The target is a DUF3263 domain-containing protein from Streptomyces.

Target sequence: MTLPDPEAGSPPPPAGEPAAVPCEPSVLQTIGIRYVLAVAARNLAPSARDRVIREDLGISPTAYFQLLNALLDSVDSLKVDPVTVYRLRRIRDSRREAREGDTP

Starting nanobody, numbered sequentially rather than by an antibody scheme: QVQLQESGGGLVQAGGSLRLSCAASGRIGSINIMAWFRQTPGKEREFVAAIRRRRGNTLYADSVKGRLTISRGNAKNTVSLQMNVLKPDDTAVYYCAALILGPPSIGVYWGQGTQVTVSS

Predicted starting complex, target first:
């Protein structure tokens, strides 16, 4: 049970994660997750991708990929869009295998 | 952090109109979506409408389409909910919400709510 205390001067959450999120993603979280995944799913060239990230999402590309990697490993993102999550995981995993397979 | 403050609630006759406003303060630059929810006693909080801050795309619950309109306010950190042809069923506490893309997670912040009462 997630019953938050009344506001009695408690500090704000440190990691930007609000408390009391239900077991399923809320409508707003669902929309946000879809917007983050959609940028990666478009498979844009790096300069166009970075422009979309800054202009549409309002964050840096470094911050975007940090967020994307965390979402790809989350249960919430799988509940929202499993097809896209599995596809993006395959791309990530393929890049890791290609880099580890390099034997000069 | 982000604080949200709603205004514009009150008592109105059925068929009437109200305009709600929500102002965000604090670290508002990372707000991606602003939204309205509502709650009647004994029920869970219900989605009403959302708008993307940068693109302006909107999304509405089926129950409010055609009567309620979300829009960005004059300031970048505000949203409004124009409520027309109000019904007693629209009586609720209306909450503003903001979605923040704050790596490594997505955060949701809530206002304290404003009462809307529609008398028949």
């Amino acid at each position: 049970m997630t019953l938050p205390d009344p506001e009695a001067g408690s500090p704000p959450p440190p990691a930007g994660e609000p408390a009391a999120v239900p077991c399923e993603p809320s409508v707003l979280q669902t929309i946000g997750i879809r917007y983050v995944l959609a940028v990666a799913a478009r498979n844009l060239a790096p300069s166009a991708r970075d422009r979309v990230i800054r202009e549409d999402l309002g964050i840096s590309p470094t911050a975007y990929f940090q967020l994307l990697n965390a979402l790809l490993d989350s249960v919430d993102s799988l509940k929202v869009d499993p097809v896209t999550v599995y596809r993006l995981r395959r791309i990530r995993d393929s890049r890791r295998e290609a880099r580890e397979g390099d034997t000069p | 952090q982000v604080q949200l403050q709603e205004s514009g609630g009150g008592l109105v006759q059925a068929g009437g109109s109200l305009r709600l406003s929500c102002a965000a303060s604090g670290r508002i630059g990372s707000i991606n979506i602003m939204a309205w929810f509502r709650q009647t006693p004994g029920k869970e909080r219900e989605f009403v409408a959302a708008i993307r801050r940068r693109r302006g795309n909107t999304l509405y619950a089926d129950s409010v389409k055609g009567r309620l309109t979300i829009s960005r306010g004059n300031a970048k950190n505000t949203v409004s909910l124009q409520m027309n042809v109000l019904k007693p069923d629209d009586t609720a506490v209306y909450y503003c919400a903001a979605l923040i893309l704050g790596p490594p997670s997505i955060g949701v912040y809530w206002g304290q709510g404003t009462q809307v009462t529609v008398s028949s």

All structures and binding outcomes here came from computed models, and none was measured.

## Variant 1: the CDR3 loop

The first variant combined G102->A, P103->W and G107->L. Neither glycine had a steady contact, while P103 lay against the target's A63, Q66 and L67. The set was predicted to be harmful. The nanobody shifted, W103 kept only Q66, A102 grazed L67, and L107 found no partner. Replacing glycines and a proline may have disturbed the loop's shape, though no single substitution could be blamed.

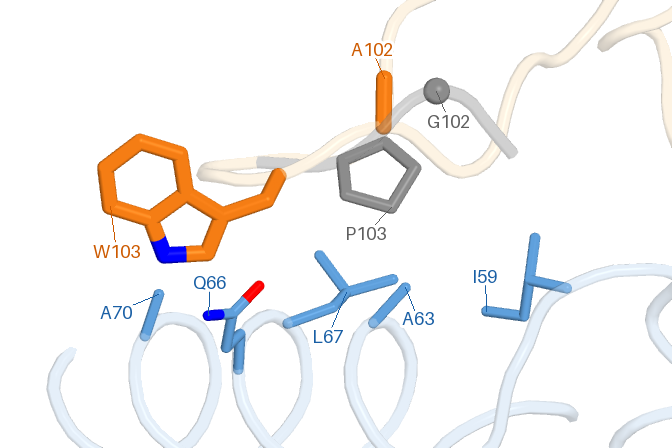
P103->W and G102->A near target A63, Q66 and L67, with old side chains gray, new ones orange and target residues blue. These views use one predicted model apiece and draw its polar contacts as dashes; only those that persist from model to model count as bonds in the text.

## Variant 2: all three CDRs

Back on the starting design came A35->F, L59->Y and I106->M. A35 had rested on the target's L28, L59 had brushed I31, and I106 had covered G32, I33 and L71. Together they were predicted to be very harmful.

Yet F35 added target I31, Y59 hydrogen-bonded to Y35, and M106 added L67. The pose moved, giving the binder's R52 a salt bridge to target D56 but taking its L99 off target L28. Extra bulk may have spoiled the fit, but the contacts did not explain so large a loss.

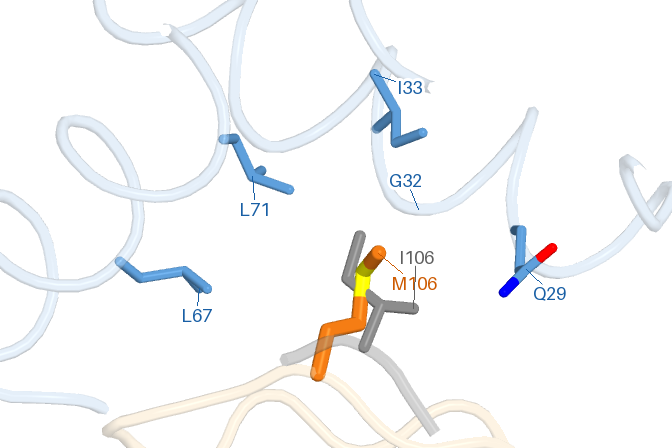
I106->M beside target G32, I33, L67 and L71.

## Variant 3: CDR1 and CDR2

Next were N32->Y, R52->Y and R54->L. N32 had skimmed the target's Y35, D56 and L57, R52 had leaned on Y35, and the binder's R54 had met G58. The prediction was that this was harmless. In a shifted pose, Y32 pressed more firmly on the same residues, Y52 only grazed target E17 and I31, and L54 lay on E55 and D56. Gains and losses may have cancelled, and the starting design stayed.

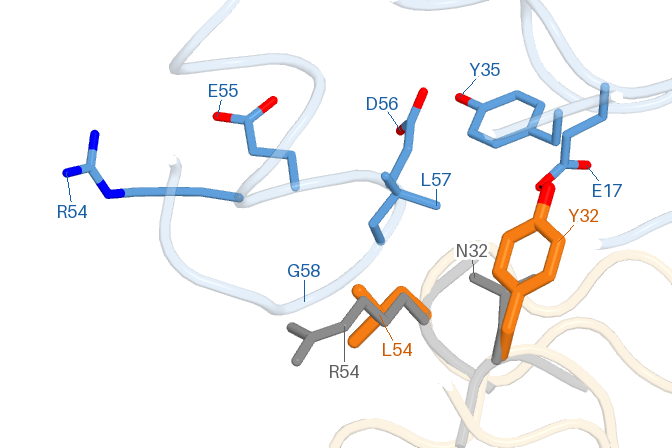
N32->Y and R54->L near target Y35, E55, D56 and L57, with the old binder laid onto the new pose.

## Variant 4: position 50

A50->V enlarged a CDR2 residue with no steady contact. It was predicted to be neutral. The valine reached the target's L3 as the binder moved, but the binder's L99 left target L28, so contacts seemed to be traded with no net gain.

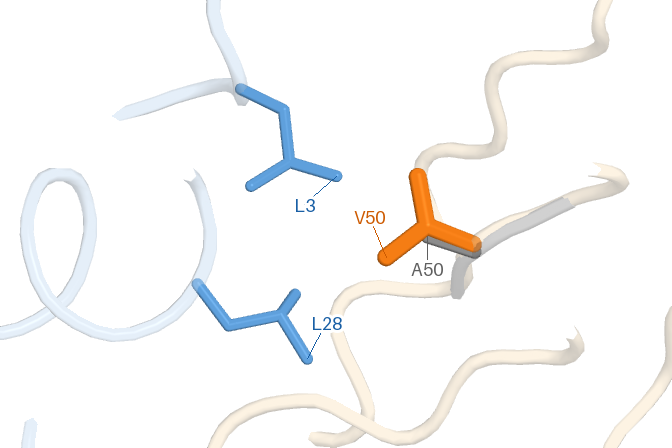
A50->V with target L3 and L28, the old binder laid onto the new pose.

## Variant 5: positions 59, 99 and 107

Here L59->Y came with L99->K and G107->Y. L59 had lightly touched the target's I31, L99 had sat on L28 and G32, and G107 had no regular partner. This combination was predicted to be severely harmful, and the model could no longer place the nanobody reliably. A charged lysine on a hydrophobic patch was a plausible cause, though either tyrosine could have contributed.

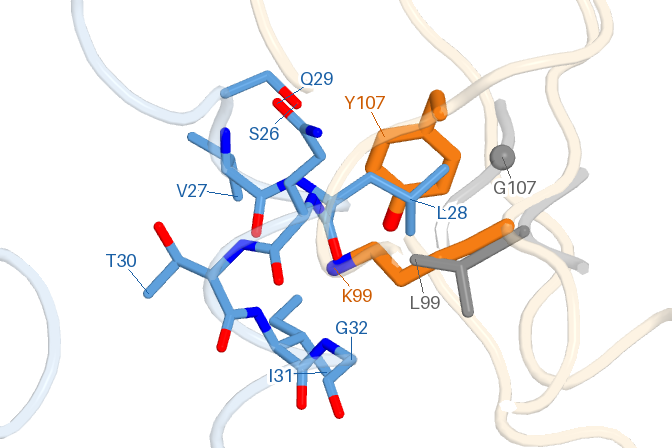
L99->K and G107->Y near target L28, I31 and G32, with the variant laid onto the earlier design's pose.

## Variant 6: position 52

R52->I replaced the CDR2 arginine lying against the target's Y35. On its own, it was predicted to be harmful. Isoleucine still touched Y35, while the binder's V108 lost target L28. A short, branched side chain may have suited the aromatic ring less well than arginine's long chain and flat, charged tip.

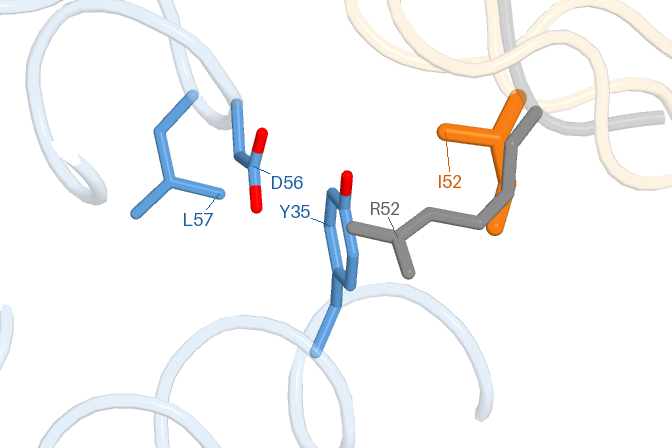
R52->I beside target Y35, D56 and L57.

## Variant 7: position 106

I106->L altered the CDR3 residue covering the target's G32, I33 and L71. The swap was predicted to be harmless. Leucine kept G32 and I33 and exchanged L71 for L67, while some neighbouring contacts slipped. Either hydrophobic shape apparently served, and the starting design remained the best design so far.

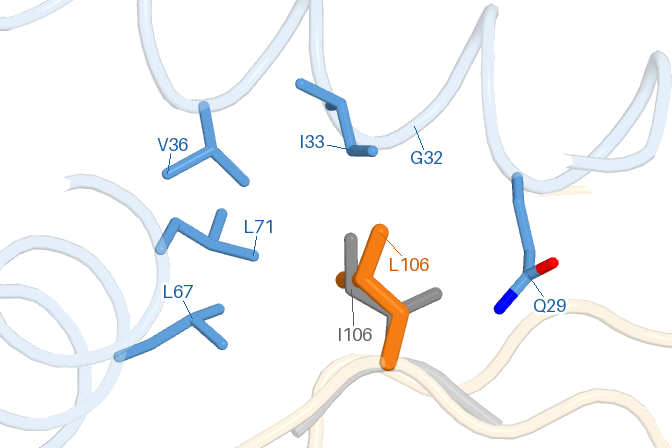
I106->L among target G32, I33, L67 and L71.

## Variant 8: positions 54, 55 and 108

This variant carried R54->K, R55->K and V108->I. The binder's R54 had touched target G58, R55 had formed a salt bridge with D56, and V108 had rested on L28. The predicted effect was neutral. The lysines preserved the arginines' contacts, including the salt bridge, and I108 added target Q29. Positive charge probably mattered more here than which residue supplied it.

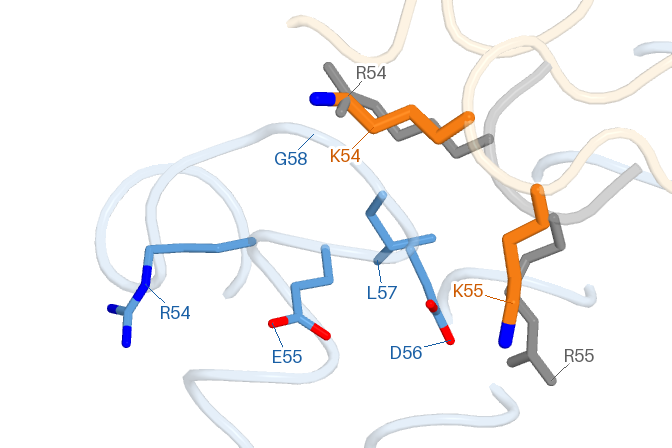
R54->K and R55->K near target D56 and G58.

## Variant 9: positions 52, 59 and 101

R52->T and L59->I were joined by L101->K. R52 had lain on the target's Y35 and L59 had grazed I31, while L101 had nestled among V36, L57, I59 and L67. The trio was predicted to be very harmful, and no dependable pose emerged. Burying a charge in that hydrophobic cluster would be costly, but shortening residue 52 had already hurt once, so the blame could have been shared.

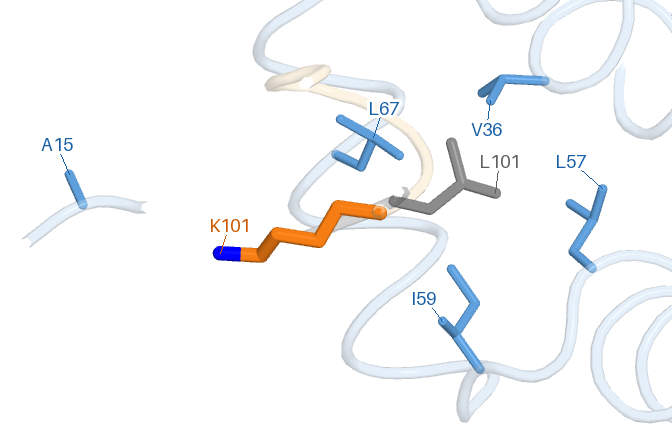
L101->K near target V36, L57, I59 and L67, with the variant laid onto the earlier design's pose.

## Variant 10: position 104

P104->R changed a CDR3 proline that only skimmed the target's L67 and A70. It was predicted to be helpful, and this became the best design so far. Arginine made light contact with those residues and Q66, the pose shifted, and the binder's P103 stopped packing on target A63 and L67. The contacts offered no clear reason for the gain, though removing a rigid proline may have let the loop settle differently.

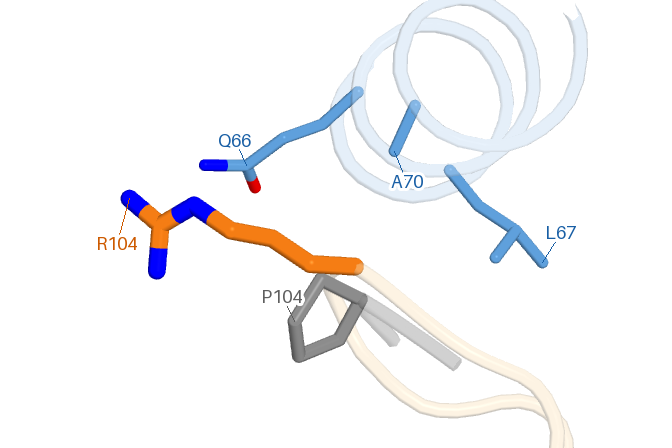
P104->R beside target Q66, L67 and A70.

## Variant 11: positions 50, 104 and 107

On this new background came A50->Q, R104->K and G107->N. Only R104 had regularly touched the target, lightly, at Q66, L67 and A70. The three were predicted to be harmless and were not kept. K104 made the same glancing contacts, N107 made none, and Q50 reached target I31 as the binder's F47 left it. Position 104 did not seem to require arginine specifically.

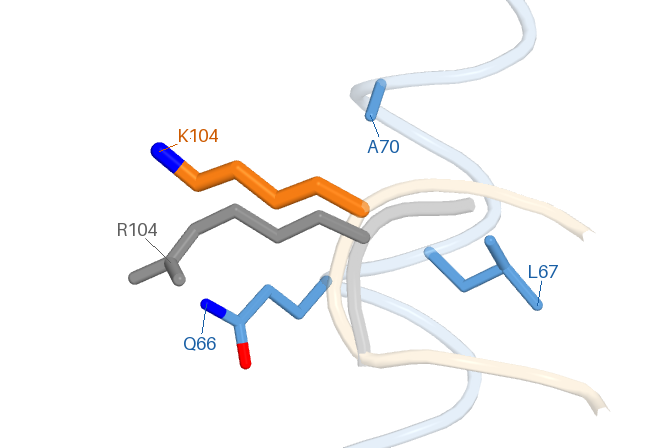
R104->K beside target Q66, L67 and A70.

## Variant 12: position 109

Y109->N replaced a CDR3 residue with no lasting contact. The prediction was again neutral. Although the pose moved, asparagine also stayed clear of the target, which probably explained the tolerance.

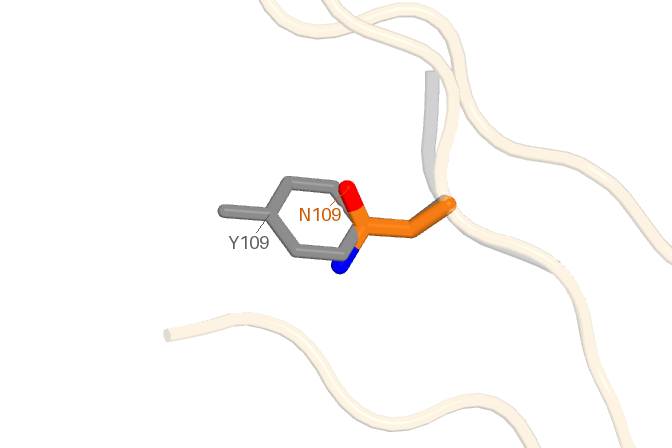
Y109->N with the old binder laid onto the new pose and no target residue close enough to draw.

## Variant 13: positions 32, 106 and 108

N32->L, I106->L and V108->T were added to the R104 design. N32 had brushed the target's Y35, D56 and L57, I106 had covered G32, I33 and L71, and V108 had touched L28. The set was predicted to be helpful, and all three were carried forward.

In a shifted pose, L32 packed against target Y35 and L57, and L106 lay on G32, I33 and L67. Both T108 and the backbone of L106 hydrogen-bonded to target Q29. Since I106->L alone had been neutral on the starting design, the gain may have come from the new hydrophobic cover at 32, the hydroxyl at 108, or the combination.

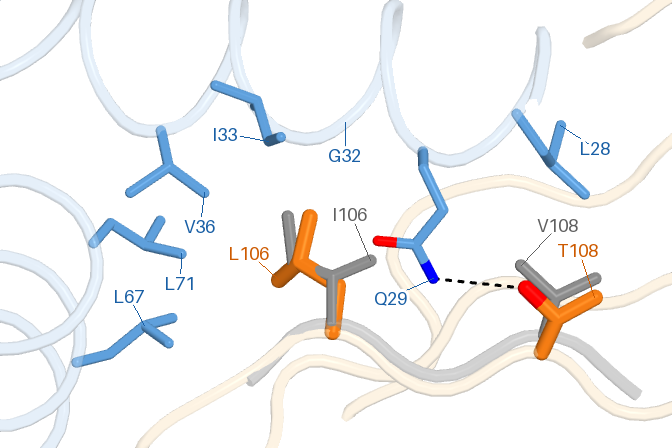
I106->L and V108->T near target Q29, G32, I33 and L67.

## Variant 14: position 52

R52->Y, now alone, replaced the arginine on the target's Y35 in the best design so far. It was predicted to be harmless but was not adopted. Tyrosine kept Y35 and added I31, while the pose shifted and the binder's I33 lost target Y35. Set beside the earlier isoleucine, this suggested a preference for a long side chain with a flat end, charged or not.

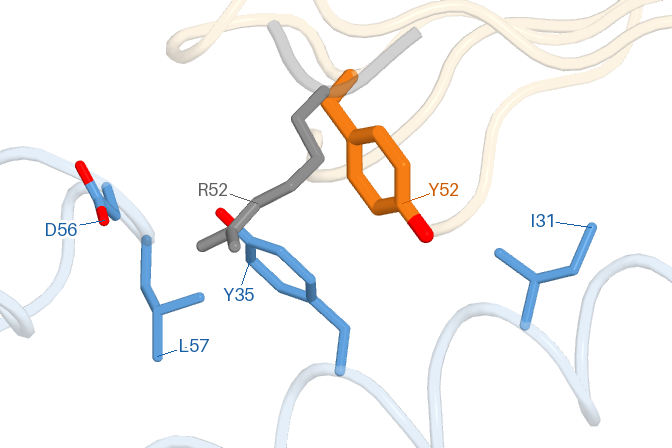
R52->Y beside target I31 and Y35.

## Variant 15: position 107

G107->V added a side chain where glycine just grazed the target's Q29. Its effect was predicted to be neutral. Valine made the same faint contact, so glycine appeared dispensable here, at least in this design.

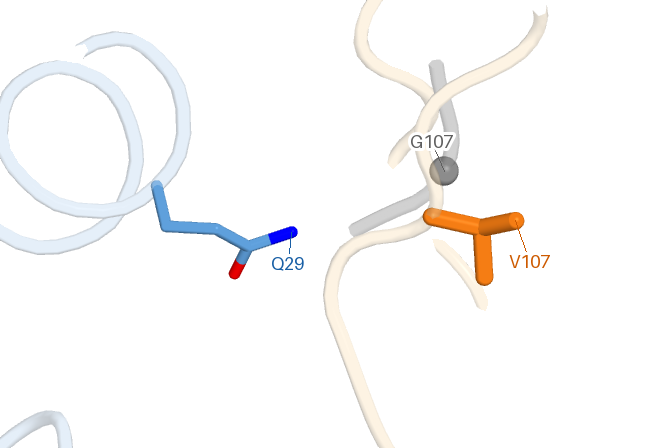
G107->V beside target Q29.

## Variant 16: position 35

A35->G removed the CDR1 methyl group resting on the target's L28. This too was predicted to be harmless. The contact vanished, and the binder's I33 also left target L28 as the pose moved. Other binder residues around that leucine may have sufficed.

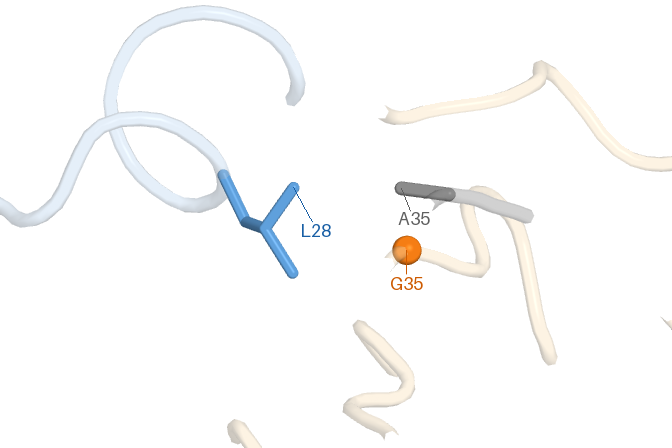
A35->G beside target L28.

## Variant 17: position 29

G29->S changed a CDR1 glycine in faint contact with the target's G58. The substitution was predicted to be neutral. Serine merely brushed G58 too, as might be expected at the rim of the interface.

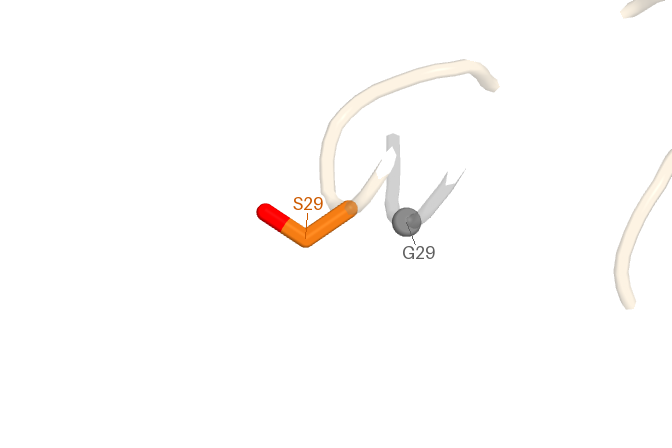
G29->S, with no target residue close enough to draw.

## Variant 18: position 29

G29->H put a ring in place of that same glycine near target G58. It was likewise predicted to be harmless. Histidine gained no firmer contact, suggesting room to spare but little to grip.

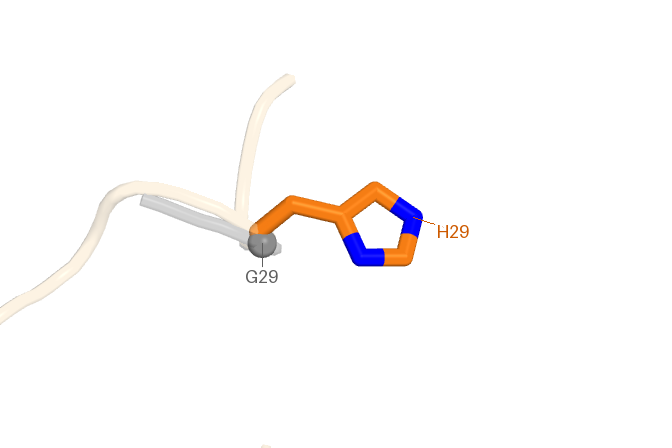
G29->H, with no target residue near enough to be shown.

## What this target wants

The best design overall was variant 13, carrying N32->L, P104->R, I106->L and V108->T. It had a confidently modelled interface and was predicted to bind better than the start.

Final sequence: QVQLQESGGGLVQAGGSLRLSCAASGRIGSILIMAWFRQTPGKEREFVAAIRRRRGNTLYADSVKGRLTISRGNAKNTVSLQMNVLKPDDTAVYYCAALILGPRSLGTYWGQGTQVTVSS

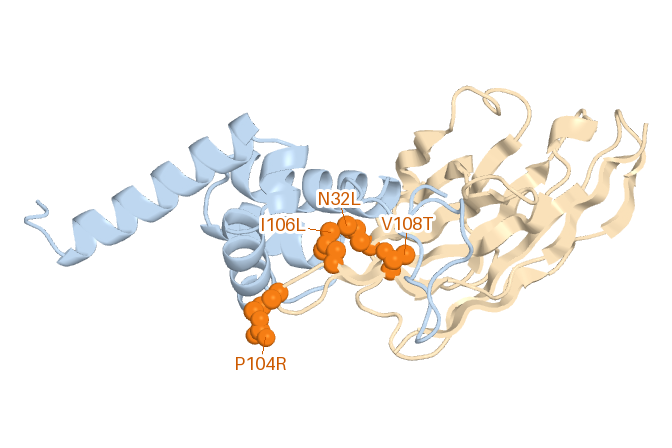
The final complex, with the target pale blue, the binder pale orange and side chains that differ from the start as orange spheres.

The predictions favored hydrophobic cover for the target's helical face. The binder's I33 and L99 met target L28, L32 met Y35 and L57, L101 met L57, I59 and L67, and L106 met G32, I33 and L67.

Around that core, the favored design offered a positive charge at 55 for target D56, threonine at 108 for target Q29, and arginine or tyrosine at 52 for target Y35. At 104, arginine was preferred to proline, and lysine appeared to serve too. Positions 29, 107 and 109 tolerated some change without gain.

The predictions argued against isoleucine at 52. Less certainly, because these came in groups, they disfavored lysine at 99 or 101, bulky rings at 35 or 103, and replacing L59. Extra contacts alone did not guarantee better predicted binding.